# Worked Problems in Binder Design: A Nanobody Against a Cupin Domain

The target is a Cupin type-2 domain-containing protein, and the sequence shown may be only one domain of it. Cupins are known for a compact barrel of beta strands.

Target sequence: MTDPREELTSSDKKREELIGKVLATNDLLQYQDGTVASRMIVFKKAGTITLFAFDAGEGLSEHSAPYDAILTVTDGEADVTIEGKPFTVRAGEMIILPANKPHGVQAKKRFKMTLTMIRE

The binder is a nanobody, a single antibody domain that reaches its target mainly through three loops, CDR1 to CDR3.

Starting binder sequence: EVQLVESGGGLVQPGGSLRLSCAASGYTVDVLASGWYRQAPGKGREFVAAITVGGGTYYADSVKGRFTISRDNSKNTVYLQMNSLRAEDTAVYYCAALDDVFLFPLYWGQGTQVTVSS

Structure prediction before any mutation:
């Protein structure tokens, strides 16, 4: 299995630090056919920010986490489930996934999101 | 730079045990969840076990009761204790760093071969 970061990077992107630069969020991670692509932007004890790009038909299996997570859609729209209840989250919108409750996400059409978790 | 280096694979007879190690660098194992996947010849990579940042563990049904995932934060290392090994456990085993919300694999090691054979 290939490292998703290596598949998405160009030599120019690997040569640049992200800190202190204006970033076009949707340019940081490209869709990949038949899969979910991802890229970590921030990973610290205090929290994480991860980018995801979903091809149509892809998703993340239902799971629960011990902290709230913020799911922000940046391109397209996501079908999000929280405790079995469905939500549609569109580009420019966010939803908070509650701690210790099951949640999942599905792509009827391709979409991109950020996933932010703060641990306290 | 995130790196994951697996070790501890080898040849073992059915019913035997092995302990795999995964040394992480570029991050600490209390920041991302960790997991083990495996890939048998001619098959896709399949989930084996995961340990969350908070210490919760998950296992594939095929390994429950036989395999134990653990970690040692002081050594920045994740382990897979494999007991009661069977021929169907033969595979390349990959350590993965996972996001802690969905346990989605973000980084992979290069793998270590486990062969269970008489």
């Amino acid at each position: 299995m290939t490292d998703p970061r290596e598949e998405l990077t160009s030599s120019d992107k690997k040569r640049e630090e992200l800190i202190g630069k204006v970033l076009a969020t949707n340019d940081l991670l490209q869709y990949q056919d038949g899969t979910v692509a991802s890229r970590m932007i921030v990973f610290k004890k205090a929290g994480t920010i991860t980018l995801f790009a979903f091809d149509a038909g892809e998703g993340l299996s239902e799971h629960s986490a011990p902290y709230d997570a913020i799911l922000t859609v940046t391109d397209g729209e996501a079908d999000v489930t929280i405790e079995g209840k469905p939500f549609t989250v569109r580009a420019g919108e966010m939803i908070i996934l509650p701690a210790n409750k099951p949640h999942g996400v599905q792509a009827k059409k391709r979409f991109k999101m950020t996933l932010t978790m703060i641990r306290e | 730079e995130v790196q994951l280096v697996e070790s501890g694979g080898g040849l073992v007879q059915p019913g035997g045990s092995l302990r795999l190690s995964c040394a992480a660098s570029g991050y600490t194992v209390d920041v991302l969840a960790s997991g083990w996947y495996r890939q048998a010849p001619g098959k896709g990579r399949e989930f084996v076990a995961a340990i969350t940042v908070g210490g919760g563990t998950y296992y594939a049904d095929s390994v429950k009761g036989r395999f134990t995932i653990s970690r040692d934060n002081s050594k920045n290392t994740v382990y897979l204790q494999m007991n009661s090994l069977r021929a169907e456990d033969t595979a390349v085993y990959y350590c993965a760093a996972l996001d802690d919300v969905f346990l989605f694999p973000l980084y992979w090691g290069q793998g270590t071969q486990v062969t269970v054979s008489s």

Residues are numbered sequentially along each chain. All structures and binding effects here are computed predictions; none has been measured.

The site on the target is largely greasy. Strand residues Val36, Met40, Phe43, Phe52, Leu60, Leu115 and Met117 offer hydrophobic surface, the loop around His63 and Pro66 is more mixed, and Lys45 and Arg119 add positive charge. In the starting model, CDR3 of the binder covers most of the strands while CDR1 lies over Phe43 and Lys45.

Each candidate below edits the working design, meaning the best binder so far. A candidate predicted to bind better becomes the new working design; otherwise the old one stays.

## 1. p.Gly26Asp

Problem: Binder Gly26 opens CDR1 and only grazes target Phe43. True or false: p.Gly26Asp would boost the binder's affinity for the target.

Solution: False; predicted affinity stays about level, and the working design is kept. Asp26 still only grazes Phe43. A residue this marginal probably has little influence, even when it gains a charge.

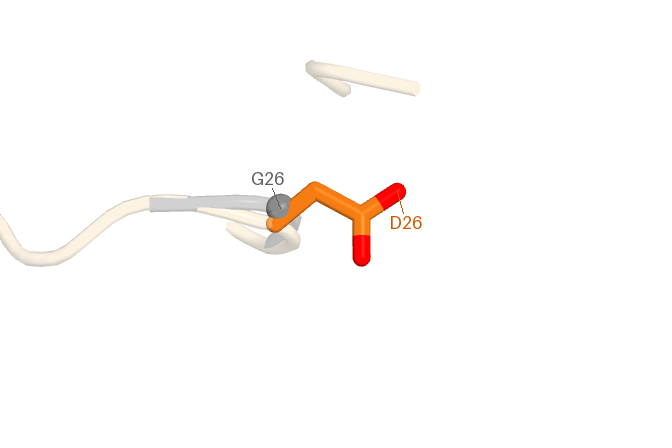
Close-up of p.Gly26Asp, with the old side chain gray and the new one orange; no target residue, which would be blue, is close enough to be drawn. Only one of the repeated predictions is pictured each time, with dashes for its possible hydrogen bonds; a bond that most other predictions lack is treated as absent in the text.

## 2. p.Leu32Arg, p.Leu103Tyr and p.Pro105Asn

Problem: In the binder, Leu32 (CDR1) rests on target Met40, Leu103 (CDR3) on target His63, and Pro105 (CDR3) brushes target Ser38. If all three edits were made, would binding to the target suffer?

Solution: Yes, binding is predicted to suffer badly, so the working design stands. The model finds no placement reliable enough to give new contacts. Putting a charged Arg where Leu met Met40 may be part of the trouble, but the three edits cannot be separated here.

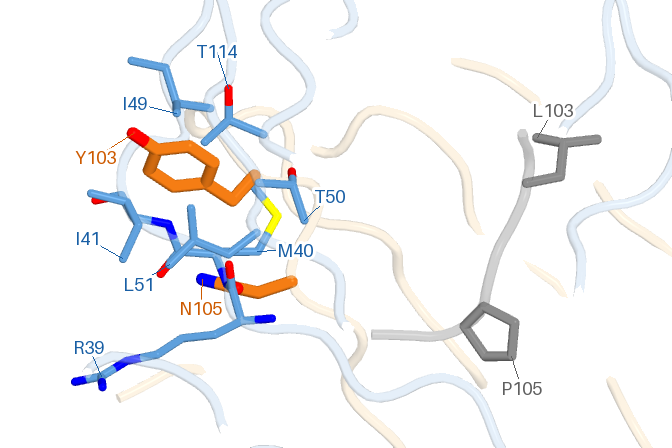
Close-up of p.Leu103Tyr and p.Pro105Asn, laid onto the earlier design's pose, with target residues including Met40, Ile49 and Thr50.

## 3. p.Val31Gln, p.Val101Thr and p.Pro105Leu

Problem: Binder Val31 (CDR1) covers target Phe43, Lys44 and Lys45, and its backbone hydrogen-bonds to target Arg119. Val101 (CDR3) sits among target Ala69, His103, Leu115 and Met117, while Pro105 grazes Ser38. After these edits, does the binder bind the target more or less avidly?

Solution: Much less avidly, by prediction, and the working design is unchanged. No dependable new interface emerges. Two of the edits swap greasy Val for a more polar residue, which could cost hydrophobic packing, though the blame cannot be divided.

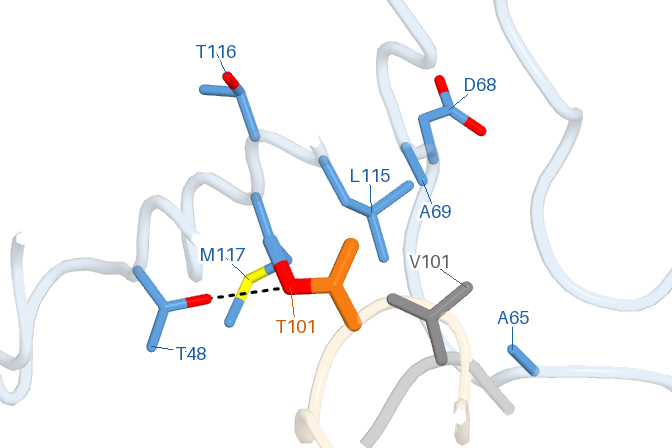
Close-up of p.Val101Thr, with target residues including Ala69, Leu115 and Met117.

## 4. p.Phe102His

Problem: Binder Phe102, in CDR3, is surrounded by target Leu60, Leu97, His103, Gly104, Val105 and Leu115. Would you expect p.Phe102His to destabilise the binder–target complex?

Solution: Yes, the complex is predicted to be strongly destabilised; the working design remains. The new contacts cannot be read with confidence. His is aromatic too, but smaller and more polar than Phe, so it probably suits these greasy neighbours poorly.

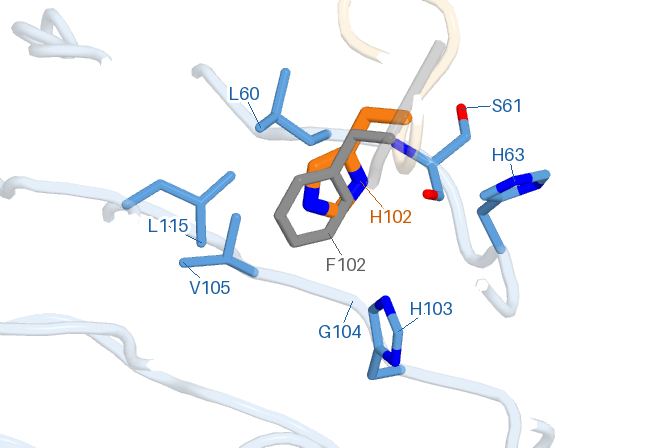
Close-up of p.Phe102His, laid onto the earlier design's pose, with target residues including Leu60, His103, Val105 and Leu115.

## 5. p.Asp30Glu, p.Val101Ser and p.Tyr107Asn

Problem: Binder Asp30 (CDR1) forms a salt bridge with target Lys45. Val101 lies against Ala69, His103, Leu115 and Met117, and Tyr107 (CDR3) against Met40. How would the three edits change the binder's engagement with the target?

Solution: They are predicted to weaken it greatly, and the working design carries on. The modelled pose is too uncertain to list contacts. Asp30Glu keeps the negative charge, whereas the other two edits shrink side chains that face hydrophobic residues; those may matter more, but this candidate cannot show it.

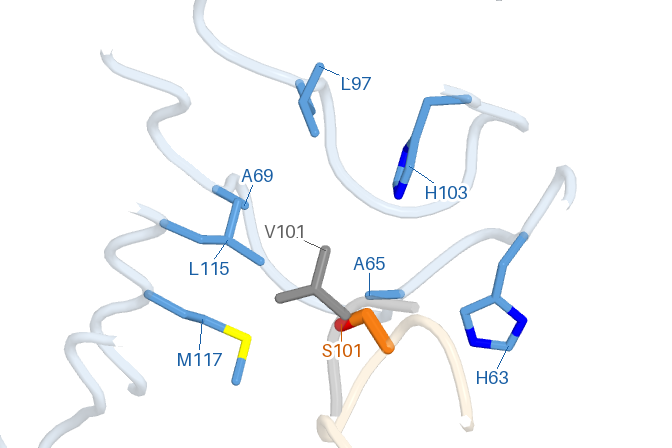
Close-up of p.Val101Ser, laid onto the earlier design's pose, with target residues including Ala69, His103, Leu115 and Met117.

## 6. p.Tyr27Phe, p.Asp100Glu and p.Leu103Tyr

Problem: Binder Tyr27 (CDR1) touches target Phe43, Asp100 (CDR3) touches Met117, and Leu103 touches His63. What's the binding verdict on this trio?

Solution: Favorable: binding is predicted to be stronger, and all three edits enter the working design. Phe27 stays on Phe43 and Tyr103 on His63, while Glu100 now meets Pro66. An aromatic Tyr beside His63 is a plausible help, but the gain belongs to the set.

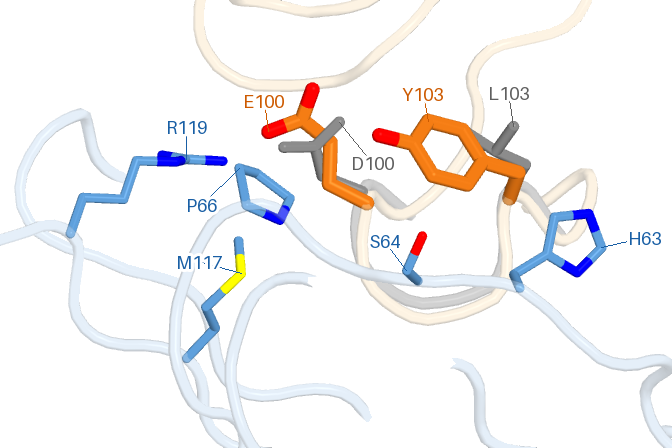
Close-up of p.Asp100Glu and p.Leu103Tyr, with target residues His63, Ser64, Pro66, Met117 and Arg119.

## 7. p.Val101Gln, p.Phe104Gln and p.Leu106Tyr

Problem: In CDR3 of the working design, Val101 keeps its four target neighbours and its backbone now hydrogen-bonds to target His103. Phe104 fills a patch of Val36, Ser38, Phe52 and Leu60, and Leu106 covers Met40. True or false: these edits would boost the binder's affinity for the target.

Solution: False; predicted affinity falls steeply, and the working design is retained. No trustworthy contacts replace the old ones. Two polar Gln side chains in mostly greasy surroundings are a likely burden, with the share of each edit unknown.

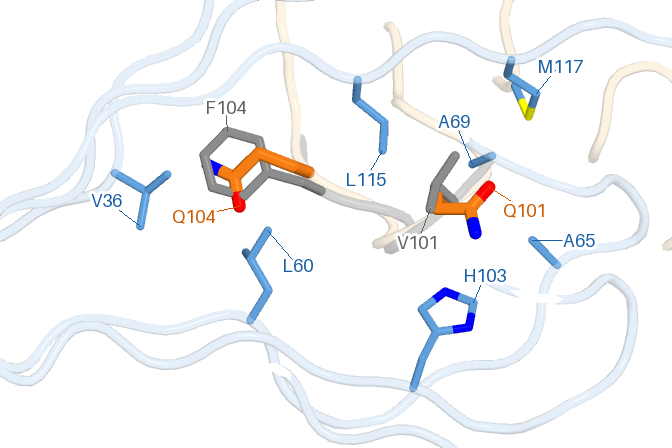
Close-up of p.Val101Gln and p.Phe104Gln, with target residues including Val36, Leu60, Ala69 and Leu115.

## 8. p.Tyr107Trp

Problem: Binder Tyr107, near the end of CDR3, leans on target Met40. If p.Tyr107Trp were made, would binding to the target suffer?

Solution: No, binding is predicted to improve, and Trp107 joins the working design. It keeps Met40 and adds Phe43. The larger aromatic surface of Trp probably accounts for the extra hydrophobic contact.

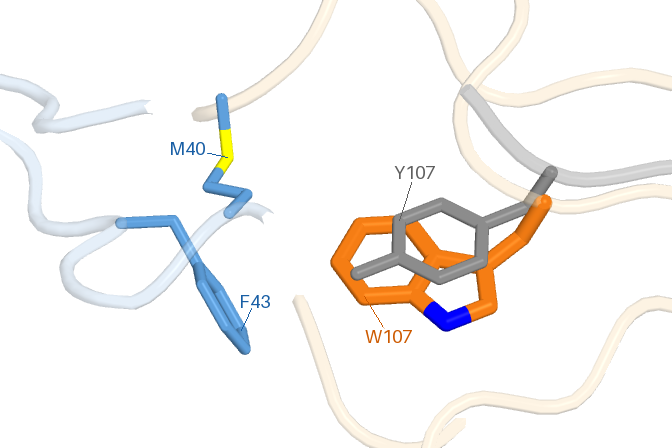
Close-up of p.Tyr107Trp, with target residues Met40 and Phe43.

## 9. p.Leu106His

Problem: Binder Leu106, also in CDR3, packs against target Met40. After p.Leu106His, does the binder bind the target more or less avidly?

Solution: More avidly, the model predicts, so His106 is carried forward. It holds on to Met40, reaches Phe52 and hydrogen-bonds to Ser38; elsewhere, binder Leu32 gains contact with Phe43. His likely works because it can both pack and hydrogen-bond where the surface mixes greasy and polar residues.

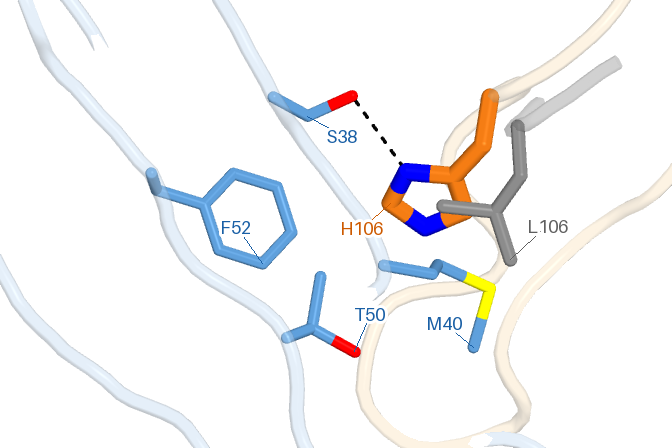
Close-up of p.Leu106His, with target residues Ser38, Met40, Thr50 and Phe52.

## 10. p.Leu32Thr

Problem: Binder Leu32 in CDR1 now touches both Met40 and Phe43 of the target. Would you expect p.Leu32Thr to destabilise the binder–target complex?

Solution: Yes, the complex is predicted to be less stable, and the working design keeps Leu32. Thr32 retains Met40 but loses Phe43, while binder His106 picks up Thr50. Thr is smaller and more polar than Leu, so lost hydrophobic contact is the likely cost.

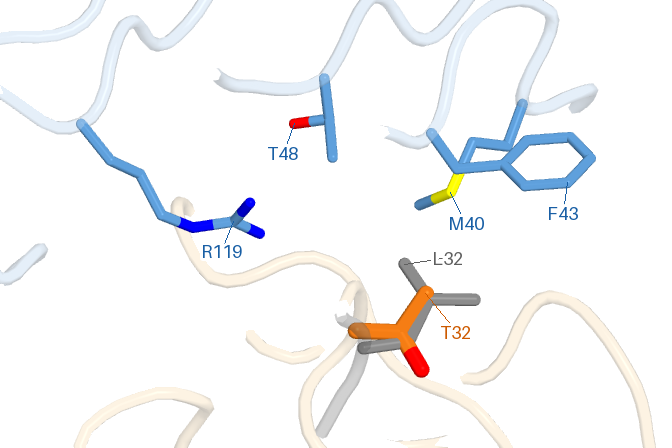
Close-up of p.Leu32Thr, with target residues Met40, Phe43, Thr48 and Arg119.

## 11. p.Phe27Tyr, p.Val101Thr and p.Tyr103Asn

Problem: Binder Phe27 touches target Phe43. Val101 packs on Ala69, His103, Leu115 and Met117, with its backbone bonded to His103, and Tyr103 lies on His63. How would these edits change the binder's engagement with the target?

Solution: They are predicted to weaken it severely; none is kept. Tyr27 and Asn103 hold their old contacts, but Thr101 loses Met117. Glu100 leaves Pro66, and the Phe102 backbone loses its hydrogen bond to His63, while binder Val53 gains Arg119. Swapping Tyr103 for a smaller, non-aromatic Asn may hurt, but the combination hides each edit's part.

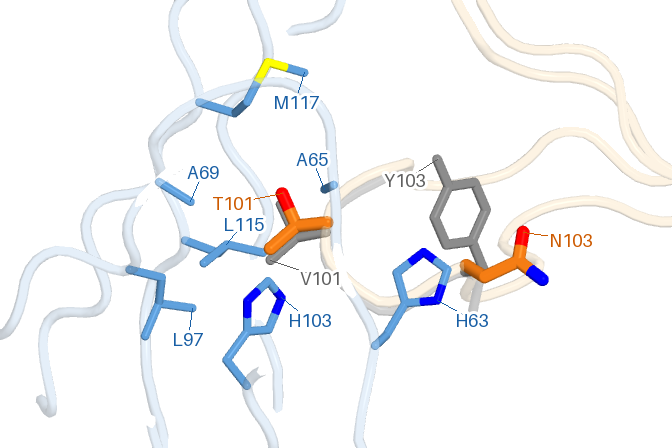
Close-up of p.Val101Thr and p.Tyr103Asn, with target residues including His63, Ala69, His103 and Met117.

## 12. p.Tyr103Ser

Problem: Here position 103 is edited alone, with binder Tyr103 resting on target His63. What's the binding verdict on p.Tyr103Ser?

Solution: Unfavorable: binding is predicted to be far weaker, and Tyr103 stays. The model offers no firm pose. Ser is small and lacks an aromatic ring, so it probably cannot replace Tyr's contact with His63.

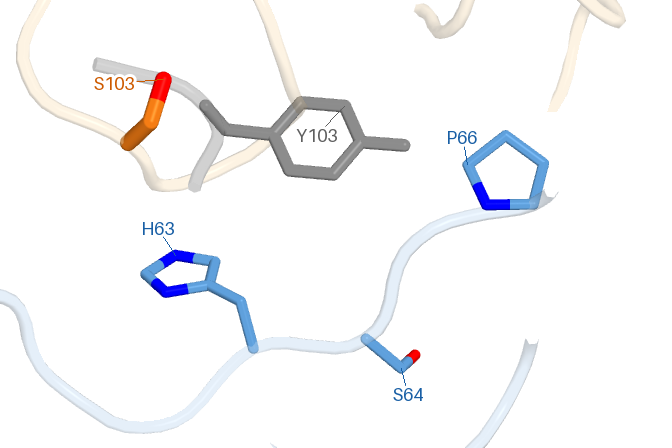
Close-up of p.Tyr103Ser, laid onto the earlier design's pose, with target residues His63, Ser64 and Pro66.

## 13. p.Asp99Glu

Problem: Binder Asp99, early in CDR3, makes only slight contact with target Met40, Thr50 and Phe52. True or false: p.Asp99Glu would boost the binder's affinity for the target.

Solution: False; predicted affinity drops sharply, and the working design is unaltered. No clear interface can be read. The charge is the same and Glu is only slightly longer, so the contacts do not explain a loss this large.

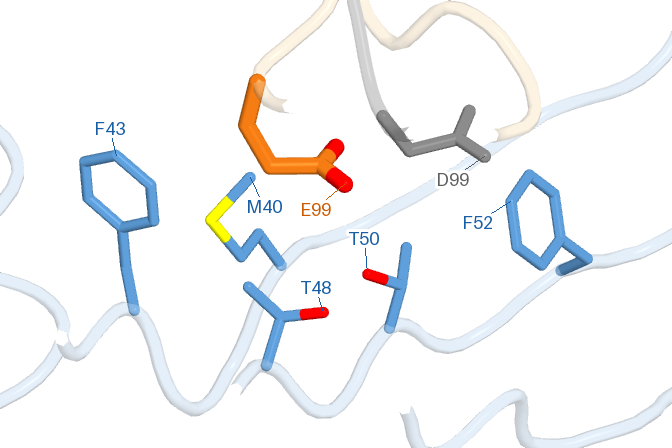
Close-up of p.Asp99Glu, with target residues including Met40, Thr50 and Phe52.

## 14. p.Tyr103Asp

Problem: Binder Tyr103 again lies against target His63. If p.Tyr103Asp were made, would binding to the target suffer?

Solution: Yes, a large loss of binding is predicted, and Tyr103 is kept. The new pose is unresolved. Asp, like Ser, is small and non-aromatic, and its negative charge evidently does not rescue the modelled interface.

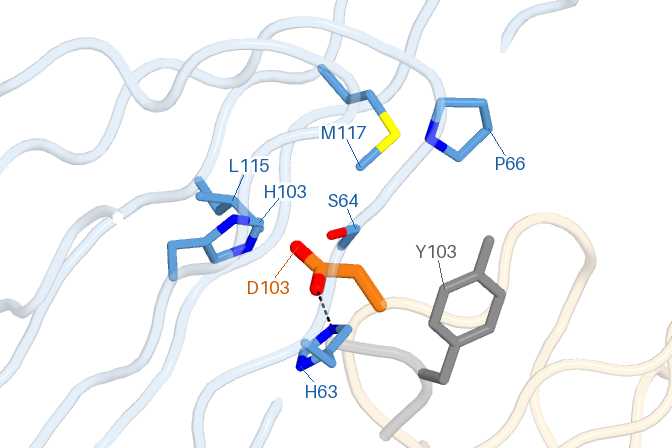
Close-up of p.Tyr103Asp, with target residues including His63, Ser64 and Pro66.

## 15. p.Trp107Glu

Problem: Binder Trp107 covers target Met40 and Phe43. After p.Trp107Glu, does the binder bind the target more or less avidly?

Solution: Less avidly, according to the prediction, so Trp107 remains. Glu107 still reaches Met40 but not Phe43; binder His106 gains Thr50, and Glu100 loses Pro66. A charged, non-aromatic side chain is probably a poor partner for Phe43.

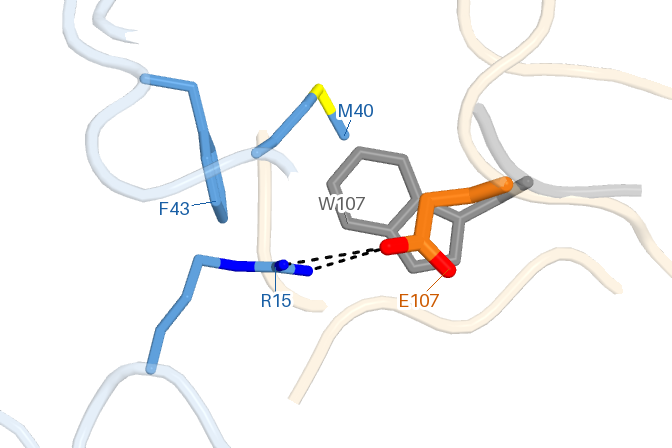
Close-up of p.Trp107Glu, with target residues Arg15, Met40 and Phe43.

## 16. p.Phe102Gln

Problem: Binder Phe102 keeps its six target neighbours, from Leu60 to Leu115, and its backbone hydrogen-bonds to target His63. Would you expect p.Phe102Gln to destabilise the binder–target complex?

Solution: Yes, strong destabilisation is predicted, and Phe102 stays. No reliable contacts can be assigned. Gln is polar and has no ring, so, as with His, it likely fits this hydrophobic setting badly.

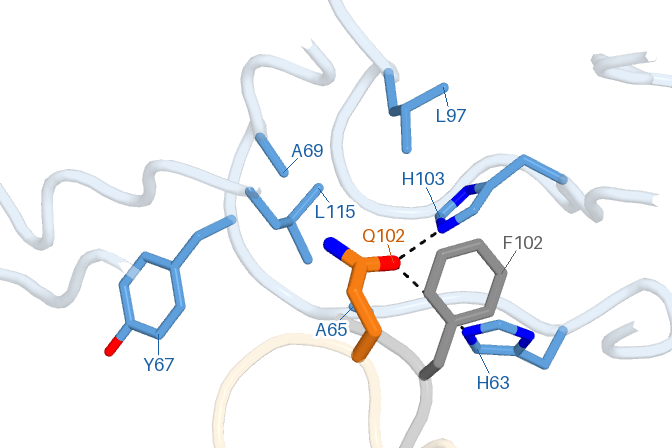
Close-up of p.Phe102Gln, with target residues including His63, Leu97, His103 and Leu115.

## The final design

The overall best is the working design that follows candidate 9. It carries Phe27, Glu100, Tyr103, His106 and Trp107, and is predicted to bind far better than the starting binder.

Final binder sequence: EVQLVESGGGLVQPGGSLRLSCAASGFTVDVLASGWYRQAPGKGREFVAAITVGGGTYYADSVKGRFTISRDNSKNTVYLQMNSLRAEDTAVYYCAALDEVFYFPHWWGQGTQVTVSS

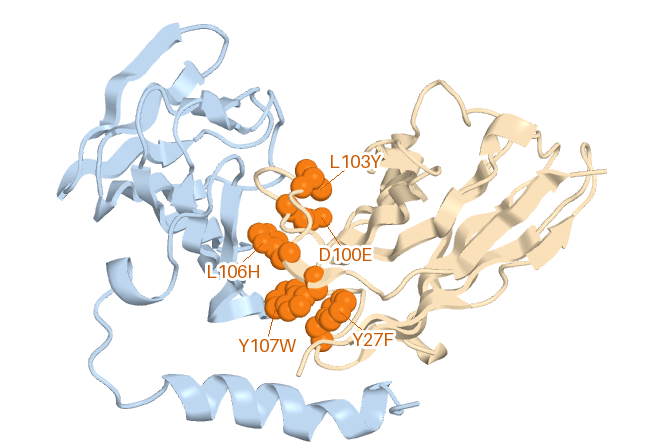
The whole final complex, with the target pale blue, the binder pale orange, and the side chains that differ from the start as orange spheres.

## What this target wants from a binder

The predictions favor a hydrophobic CDR3 core. Position 102 wants Phe: His and Gln each fail there alone. Val101 and Phe104 probably also belong to this core, but their polar replacements were only tried alongside other edits.

Position 103 favors Tyr over Ser or Asp beside target His63; whether Tyr beats the original Leu by itself is untested. Position 107 favors a large aromatic, with Trp ahead of Tyr and Glu a step back. Position 32 favors greasy Leu over Thr, to cover target Met40 and Phe43.

Polarity pays where it has a partner. His106 pairs packing with a hydrogen bond to target Ser38. Negative charge at positions 30 and 100 faces target Lys45 and Arg119 in modelled salt bridges, though neither position was tested alone. Asp99 is best left as it is, for reasons the contacts do not reveal.

What to avoid, then, is small, polar or charged side chains against the greasy strands, and bundled edits to CDR3 when the aim is to learn which residue matters.